Biochemist: The target is the antirestriction protein ArdR from the Pseudomonas syringae group.

Target sequence: MQQLIEALRSTAAKWRAGNLEYREGVVLIWQGAVYGWKDSLRDPSDENPGVYAVNETDHIFIAEGGDECNGAKCWVAAVLDNK

Starting nanobody, numbered sequentially along the chain: QVQLQESGGGLVAAGGSLRLSCAASGNVSSIKVYGWYRQAPGKERELVASITGPGRINYADSVKGRFTISRDNAKNTVYLAMASLKPEDTAVYYCAAALLYNGLLYTYNEKYYDYWGQGTQVTVSS

Predicted structure:
Amino acid sequence: MQQLIEALRSTAAKWRAGNLEYREGVVLIWQGAVYGWKDSLRDPSDENPGVYAVNETDHIFIAEGGDECNGAKCWVAAVLDNK
Amino acid sequence: QVQLQESGGGLVAAGGSLRLSCAASGNVSSIKVYGWYRQAPGKERELVASITGPGRINYADSVKGRFTISRDNAKNTVYLAMASLKPEDTAVYYCAAALLYNGLLYTYNEKYYDYWGQGTQVTVSS
Repeated sequence: MQQLIEALRSTAAKWRAGNLEYREGVVLIWQGAVYGWKDSLRDPSDENPGVYAVNETDHIFIAEGGDECNGAKCWVAAVLDNK
Repeated sequence: QVQLQESGGGLVAAGGSLRLSCAASGNVSSIKVYGWYRQAPGKERELVASITGPGRINYADSVKGRFTISRDNAKNTVYLAMASLKPEDTAVYYCAAALLYNGLLYTYNEKYYDYWGQGTQVTVSS
């Protein structure tokens, strides 16, 4: 859990450092690699269930529900367990 | 750099089927979206189908239920299976690739695709 959260944040931060025009919004990550960006955390059905979104302040969300044919039903905040 | 090469076009009778292929080479791991576009004589180039890295697919309304986009990641190849072809499907079909899925600008704006193939002709006779 903790290693996944750290990897997602690091991956998003590295991508944003090379893509400065994309200041706000969310970085979209699938299977450990950035594939895209959206201007806001919206339209979960555009994404497969299991896609991660990382906003500019390192909050992490996961696309949940639905299926591959219809896309996800919602964005859910990833809740960090206690240290 | 990415290079895209289409194949599989040709002449087919109305109601027929055809399968297009798009082989990607070069820095293929950087590709985040594949798209098929088409341009009929005298018309603007239009999106036919697209597929993102996670596998989300989008179709133009005019081809839904008749065309199927698919991908073979082991071969770095994207396909467009076309069925129930109509004379209005006659066009040059282009494969395109984008290095970023931009959710603000995605789907129908061809300027956000970074690489294009040279096109393959599909002609559907009545």

Structural biologist: All the structures and outcomes here come from computation, not from experiment.

Biochemist: The first trial is L105->R, in the binder's CDR3, where the leucine has no steady contact with the target. Can this variant out-bind the starting design?

Structural biologist: Yes, it is predicted to, so R105 is carried forward. The arginine finds no steady partner either. Elsewhere, the binder's N102 backbone gains a hydrogen bond to target R42, and its L104 bonds to and rests against target D46, while its P54 and L100 lose some packing. The benefit may be indirect.

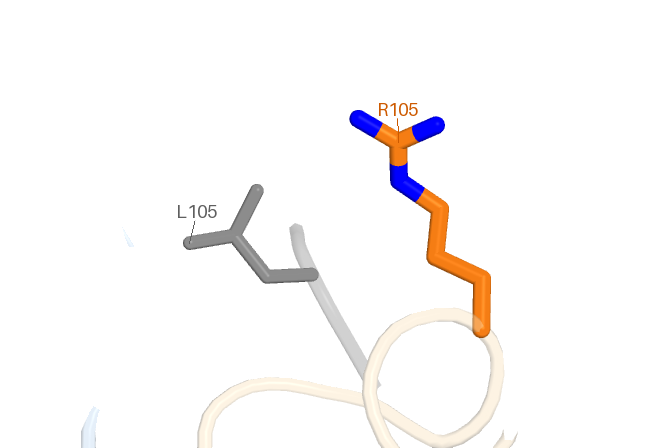
L105->R, with the old binder overlaid on the new pose; close-ups show the old side chain in gray, the new in orange and target residues in blue, though none is near enough here. The close-ups each come from a single predicted structure, whose polar contacts are dashed; the description keeps to bonds found in a majority of the models.

Biochemist: Binder G103 only grazes target K38, R42 and D46. G103->S: keep or toss, binding-wise?

Structural biologist: Toss; predicted binding worsens. Serine lies against target K38 and makes a backbone hydrogen bond with W37, but the neighbouring contacts just gained with target R42 and D46 disappear. That loss probably outweighs the gains.

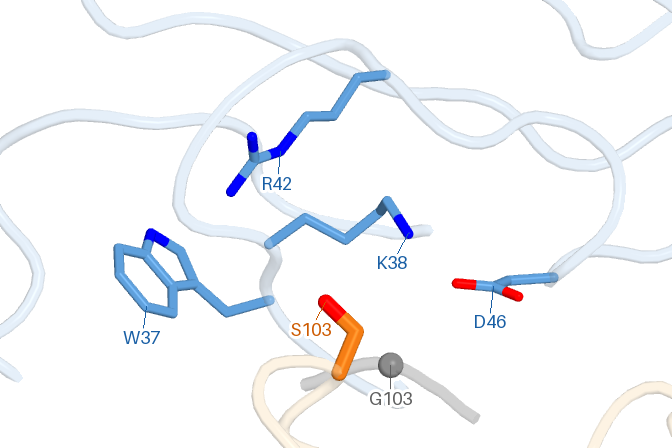
G103->S, with target W37, K38, R42 and D46.

Biochemist: In CDR2, binder R56 hydrogen-bonds to the target backbone at S45 and C69 and lies against D46 and N48. How does R56->K + G103->L, which also replaces that lightly touching glycine, affect recognition?

Structural biologist: Predicted recognition suffers badly, and no reliable binding pose emerges. Lysine may be unable to reproduce arginine's hydrogen bonds, or leucine may crowd the loop; this pair cannot tell us which.

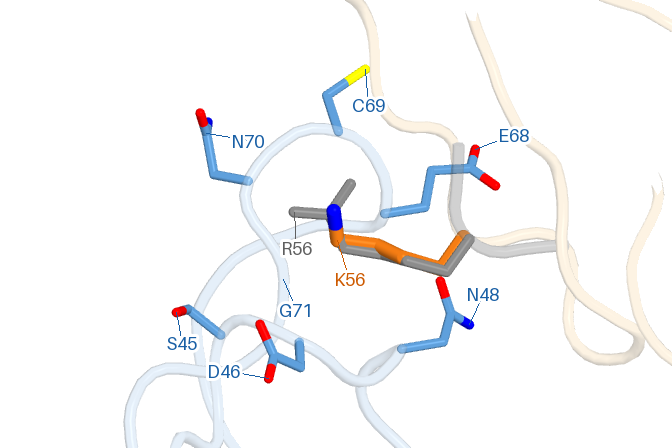
R56->K, with target residues including S45, D46, N48 and C69.

Biochemist: R56->Q + Y106->L replaces the same arginine and a CDR3 tyrosine that just brushes target R42. Can it out-bind the best design so far?

Structural biologist: No, it is predicted to fall far short, and the binder cannot be placed with confidence. Losing arginine's reach and charge is a plausible cause, though Y106->L may contribute.

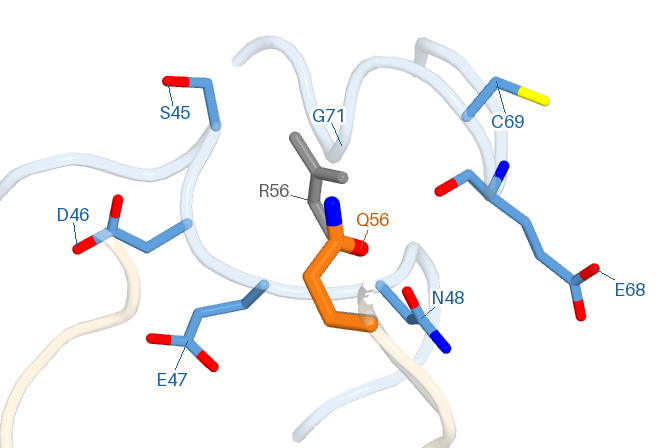
R56->Q, with target residues including S45, D46, N48 and C69.

Biochemist: Binder Y101, in CDR3, nestles against target L28, Y35, G36 and E47, hydrogen-bonds to E47, and pairs backbones with W37. Changing it along with the arginine gives R56->N + Y101->D. Keep or toss?

Structural biologist: Toss; computed binding is far worse, with no trustworthy pose. Both residues have extensive contacts, so either substitution could be responsible.

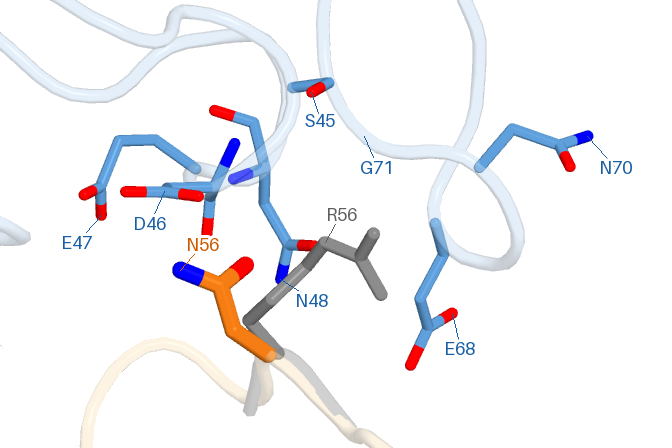
R56->N, overlaid on the earlier design's pose, with target residues including S45, D46 and N48.

Biochemist: Could you help me understand the effect on recognition of R56->N alone, given the arginine's bonds to target S45 and C69?

Structural biologist: Modelled recognition suffers greatly. There is a pose, with asparagine hydrogen-bonding to target N48 and the D46 backbone, but the original bonds are gone and binder P54 loses touch with target V51. Asparagine seems too short to bridge the two stretches of target that arginine spans.

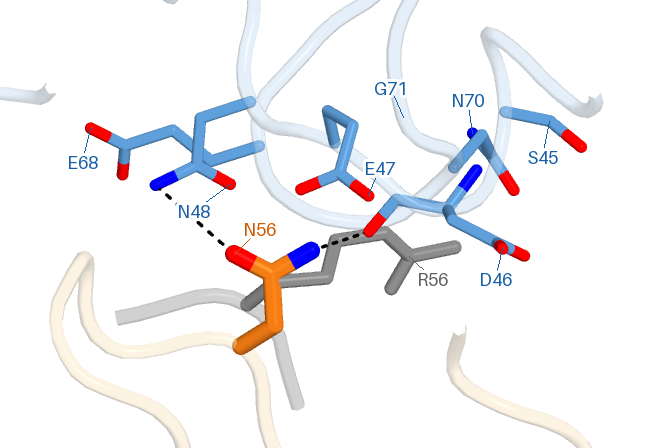
R56->N, with target residues including S45, D46 and N48.

Biochemist: And Y101->D alone, replacing the ring that sits against target L28, Y35, G36 and E47? Can that out-bind the best design so far?

Structural biologist: No, its predicted binding falls far short, without a dependable pose, so each half of that pair is damaging by itself. Aspartate probably gives up the ring's packing while bringing a negative charge near target E47.

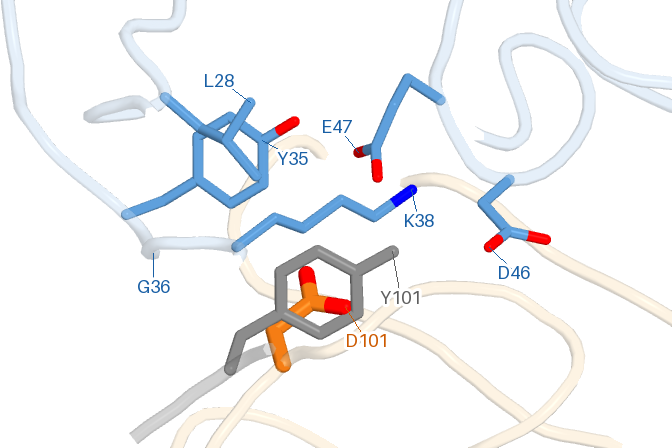
Y101->D, with target residues including L28, Y35, G36 and E47.

Biochemist: R56->T puts threonine in place of the link to target S45 and C69. Keep or toss?

Structural biologist: Toss; expected binding drops steeply, and no convincing complex forms. A short, branched, neutral side chain presumably cannot reach those backbone groups.

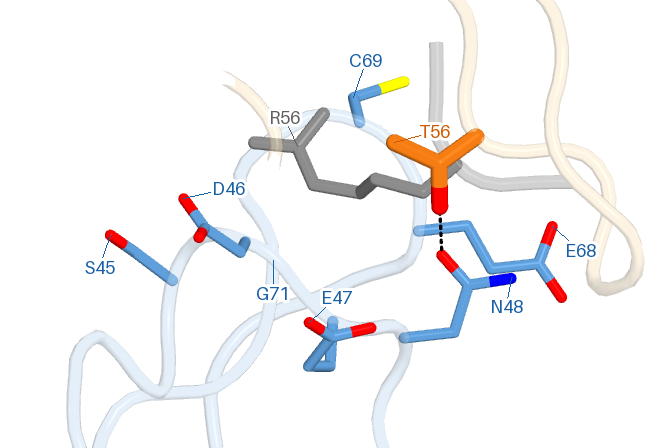
R56->T, with target residues including S45, D46, N48 and C69.

Biochemist: I wonder what Y101->M does to recognition. It offers a hydrophobic side chain where tyrosine meets target L28 and Y35 and bonds to E47.

Structural biologist: Recognition suffers severely in the prediction, and the binder's placement is uncertain. Taken with aspartate, this suggests the site needs tyrosine's flat ring, its hydroxyl, or both.

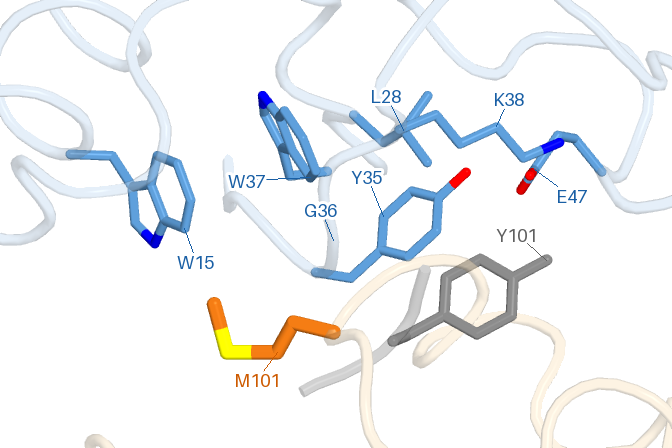
Y101->M, with target residues including L28, Y35, W37 and E47.

Biochemist: In CDR2, binder G53 skims target W30, while binder P54 sits against target W30, Y35 and V51 and hydrogen-bonds through its backbone to N48. Can G53->W + P54->V out-bind the best design so far?

Structural biologist: No, it is computed to fall far short. Tryptophan contacts target W30, A33 and Y35, and valine retains W30 and Y35. However, position 54 loses V51 and the N48 bond, and binder R56 also leaves N48. The added bulk or the missing proline may reseat the loop.

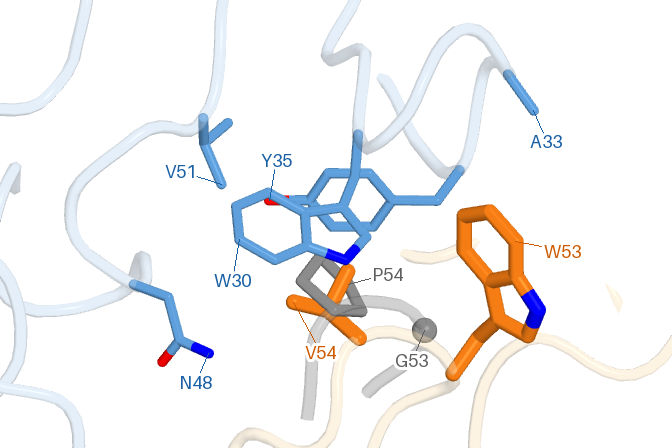
G53->W + P54->V, with target W30, A33, Y35, N48 and V51.

Biochemist: Binder N102, in CDR3, hydrogen-bonds through its backbone to target R42. N102->R: keep or toss?

Structural biologist: Keep; predicted binding improves, and R102 joins R105 in the best design so far. In place of the R42 bond, arginine lies against target Y22 and hydrogen-bonds to it. Binder L100 regains target W15 and G36, and binder Y101 adds a bond to the target's D46 backbone. Reaching Y22 may help settle the whole loop.

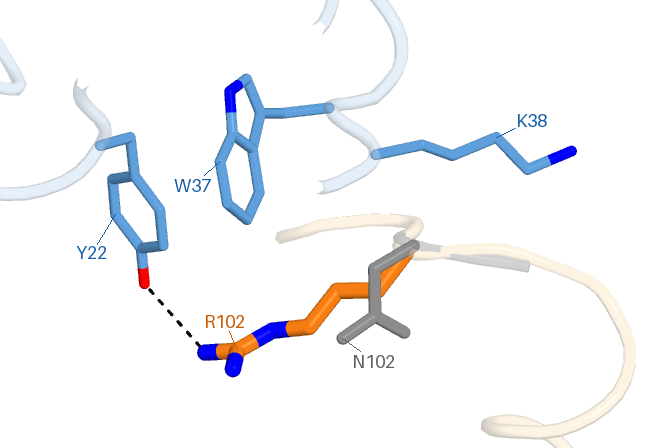
N102->R, with target Y22, W37 and K38.

Biochemist: With R102 present, binder G103 lightly touches target K38 and D46. How does G103->S affect recognition now?

Structural biologist: Predicted recognition suffers, this time greatly. Serine only brushes target K38, R42 and D46. Binder R56 loses a bond it now has to the target's N70 backbone, while binder P54 gains contact with N48. These small shifts don't explain so large a drop.

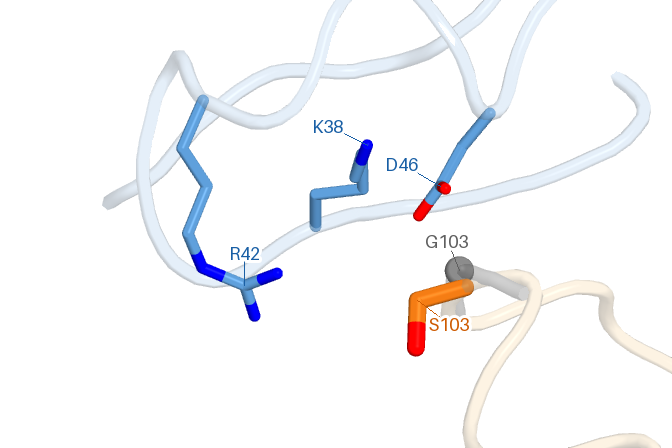
G103->S, with target K38, R42 and D46.

Biochemist: Can G103->E, at that same glycine beside target K38 and D46, out-bind the best design so far?

Structural biologist: No, modelled binding falls far short. Glutamate forms a salt bridge with target R42 and leans on K38, but sits near the negative D39, and binder L104 loses its backbone bond to target D46. Since neutral serine also fares poorly, glycine's small size or backbone freedom may be what matters.

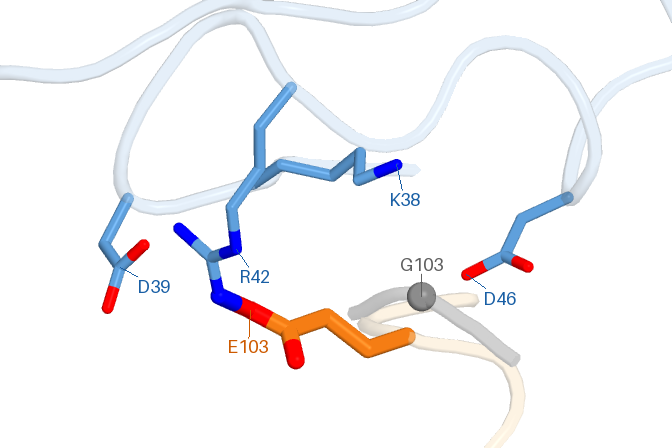
G103->E, with target K38, D39, R42 and D46.

Biochemist: Neither binder G53 in CDR2 nor T107 in CDR3 has a steady target contact at this point. G53->T + T107->V: keep or toss?

Structural biologist: Keep; computed binding improves, and both are carried forward. T53 just grazes target W30 and Y35, and V107 has no lasting contact. Binder P54 gains packing with target N48, and binder R56 with E47 and N70, although R56's hydrogen bond to N70 and binder L104's to D46 are lost. CDR2 may sit more snugly, but neither substitution can be credited alone.

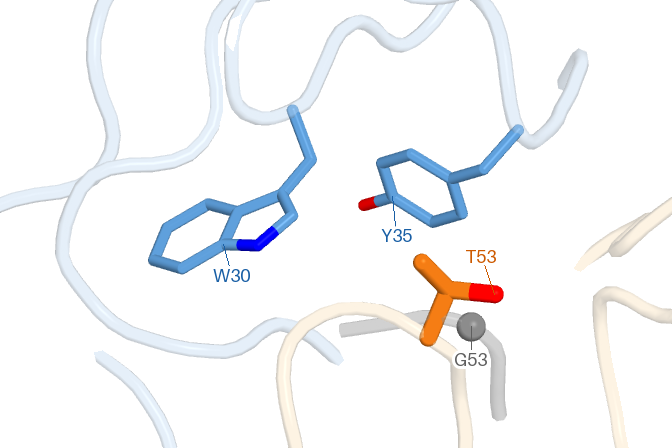
G53->T, with target W30 and Y35.

Biochemist: Binder P54 now rests on target W30, Y35, N48 and V51, with its backbone bonded to N48. Could you explain the effect of P54->Y on recognition?

Structural biologist: Recognition is predicted to suffer heavily. Tyrosine keeps target W30 and Y35 and hydrogen-bonds to E47, but gives up N48 and V51. Despite new bonds to target D46, binder R56 loses its hold on E47, N48 and C69. Proline's compact, rigid ring probably both fits this patch and positions the arginine.

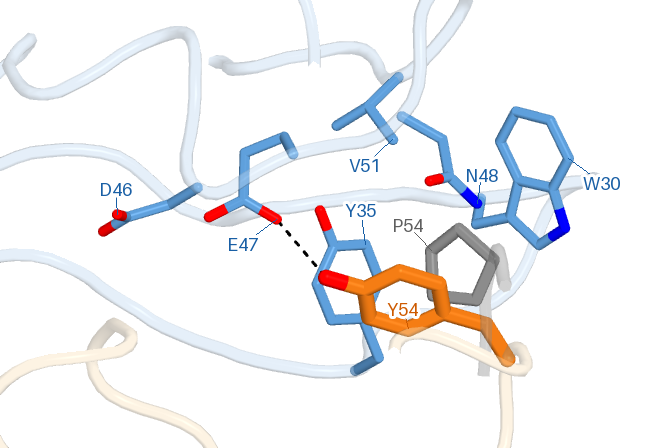
P54->Y, with target residues including W30, Y35, E47, N48 and V51.

Biochemist: In CDR2, binder I57 pairs backbones with target E68, and binder N58 has no steady partner. Can I57->K + N58->K out-bind the best design so far?

Structural biologist: No, it roughly ties in predicted binding, so neither is kept. K57 preserves the backbone bond and adds a salt bridge to E68, while K58 stays unengaged. The bridge may barely repay the cost of taking its charges partly out of water.

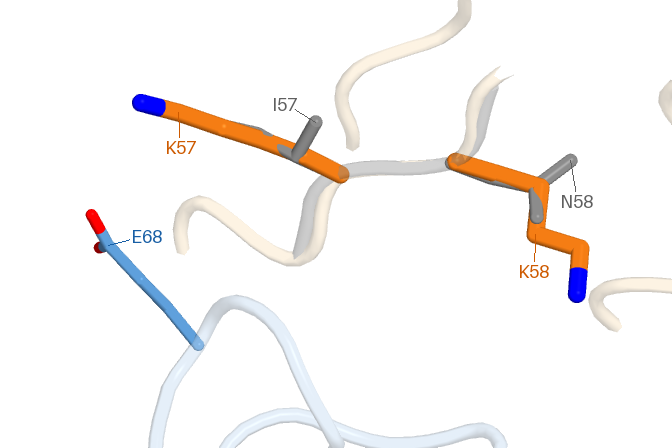
I57->K + N58->K, with target E68.

Biochemist: Which design is best overall?

Structural biologist: The one carrying G53->T + N102->R + L105->R + T107->V. It is predicted to bind far better than the start, with a confidently modelled interface.

Final sequence: QVQLQESGGGLVAAGGSLRLSCAASGNVSSIKVYGWYRQAPGKERELVASITTPGRINYADSVKGRFTISRDNAKNTVYLAMASLKPEDTAVYYCAAALLYRGLRYVYNEKYYDYWGQGTQVTVSS

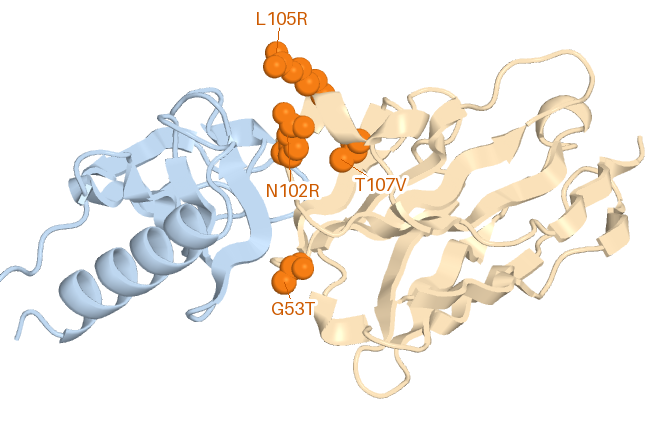
The whole final complex, with the target pale blue, the binder pale orange and side chains that differ from the start as orange spheres.

Biochemist: What does this target want from a binder?

Structural biologist: The predictions favor two anchors. One is arginine at binder position 56, long enough to bond to the target backbone at S45, E68 and C69 in the final design. The other is tyrosine at 101, which fits against target L28 and Y35, hydrogen-bonds to D46 and E47, and pairs backbones with Y35 and W37.

Around these, they favor proline at 54 on the target's hydrophobic W30, Y35 and V51, glycine at 103, and arginine at 102 against target Y22. Binder K32, L100 and L104 add packing, though no trial tests them. Threonine at 53 with valine at 107 is favored as a pair. Arginine is favored at 105, where it ends up salt-bridged to target D39, albeit near the positive R42.

They argue against shortening residue 56, removing the ring at 101, putting a bulky residue at 54 or adding a side chain at 103. A new hydrogen bond or salt bridge is not enough to improve predicted binding here, especially when existing contacts are lost along the way.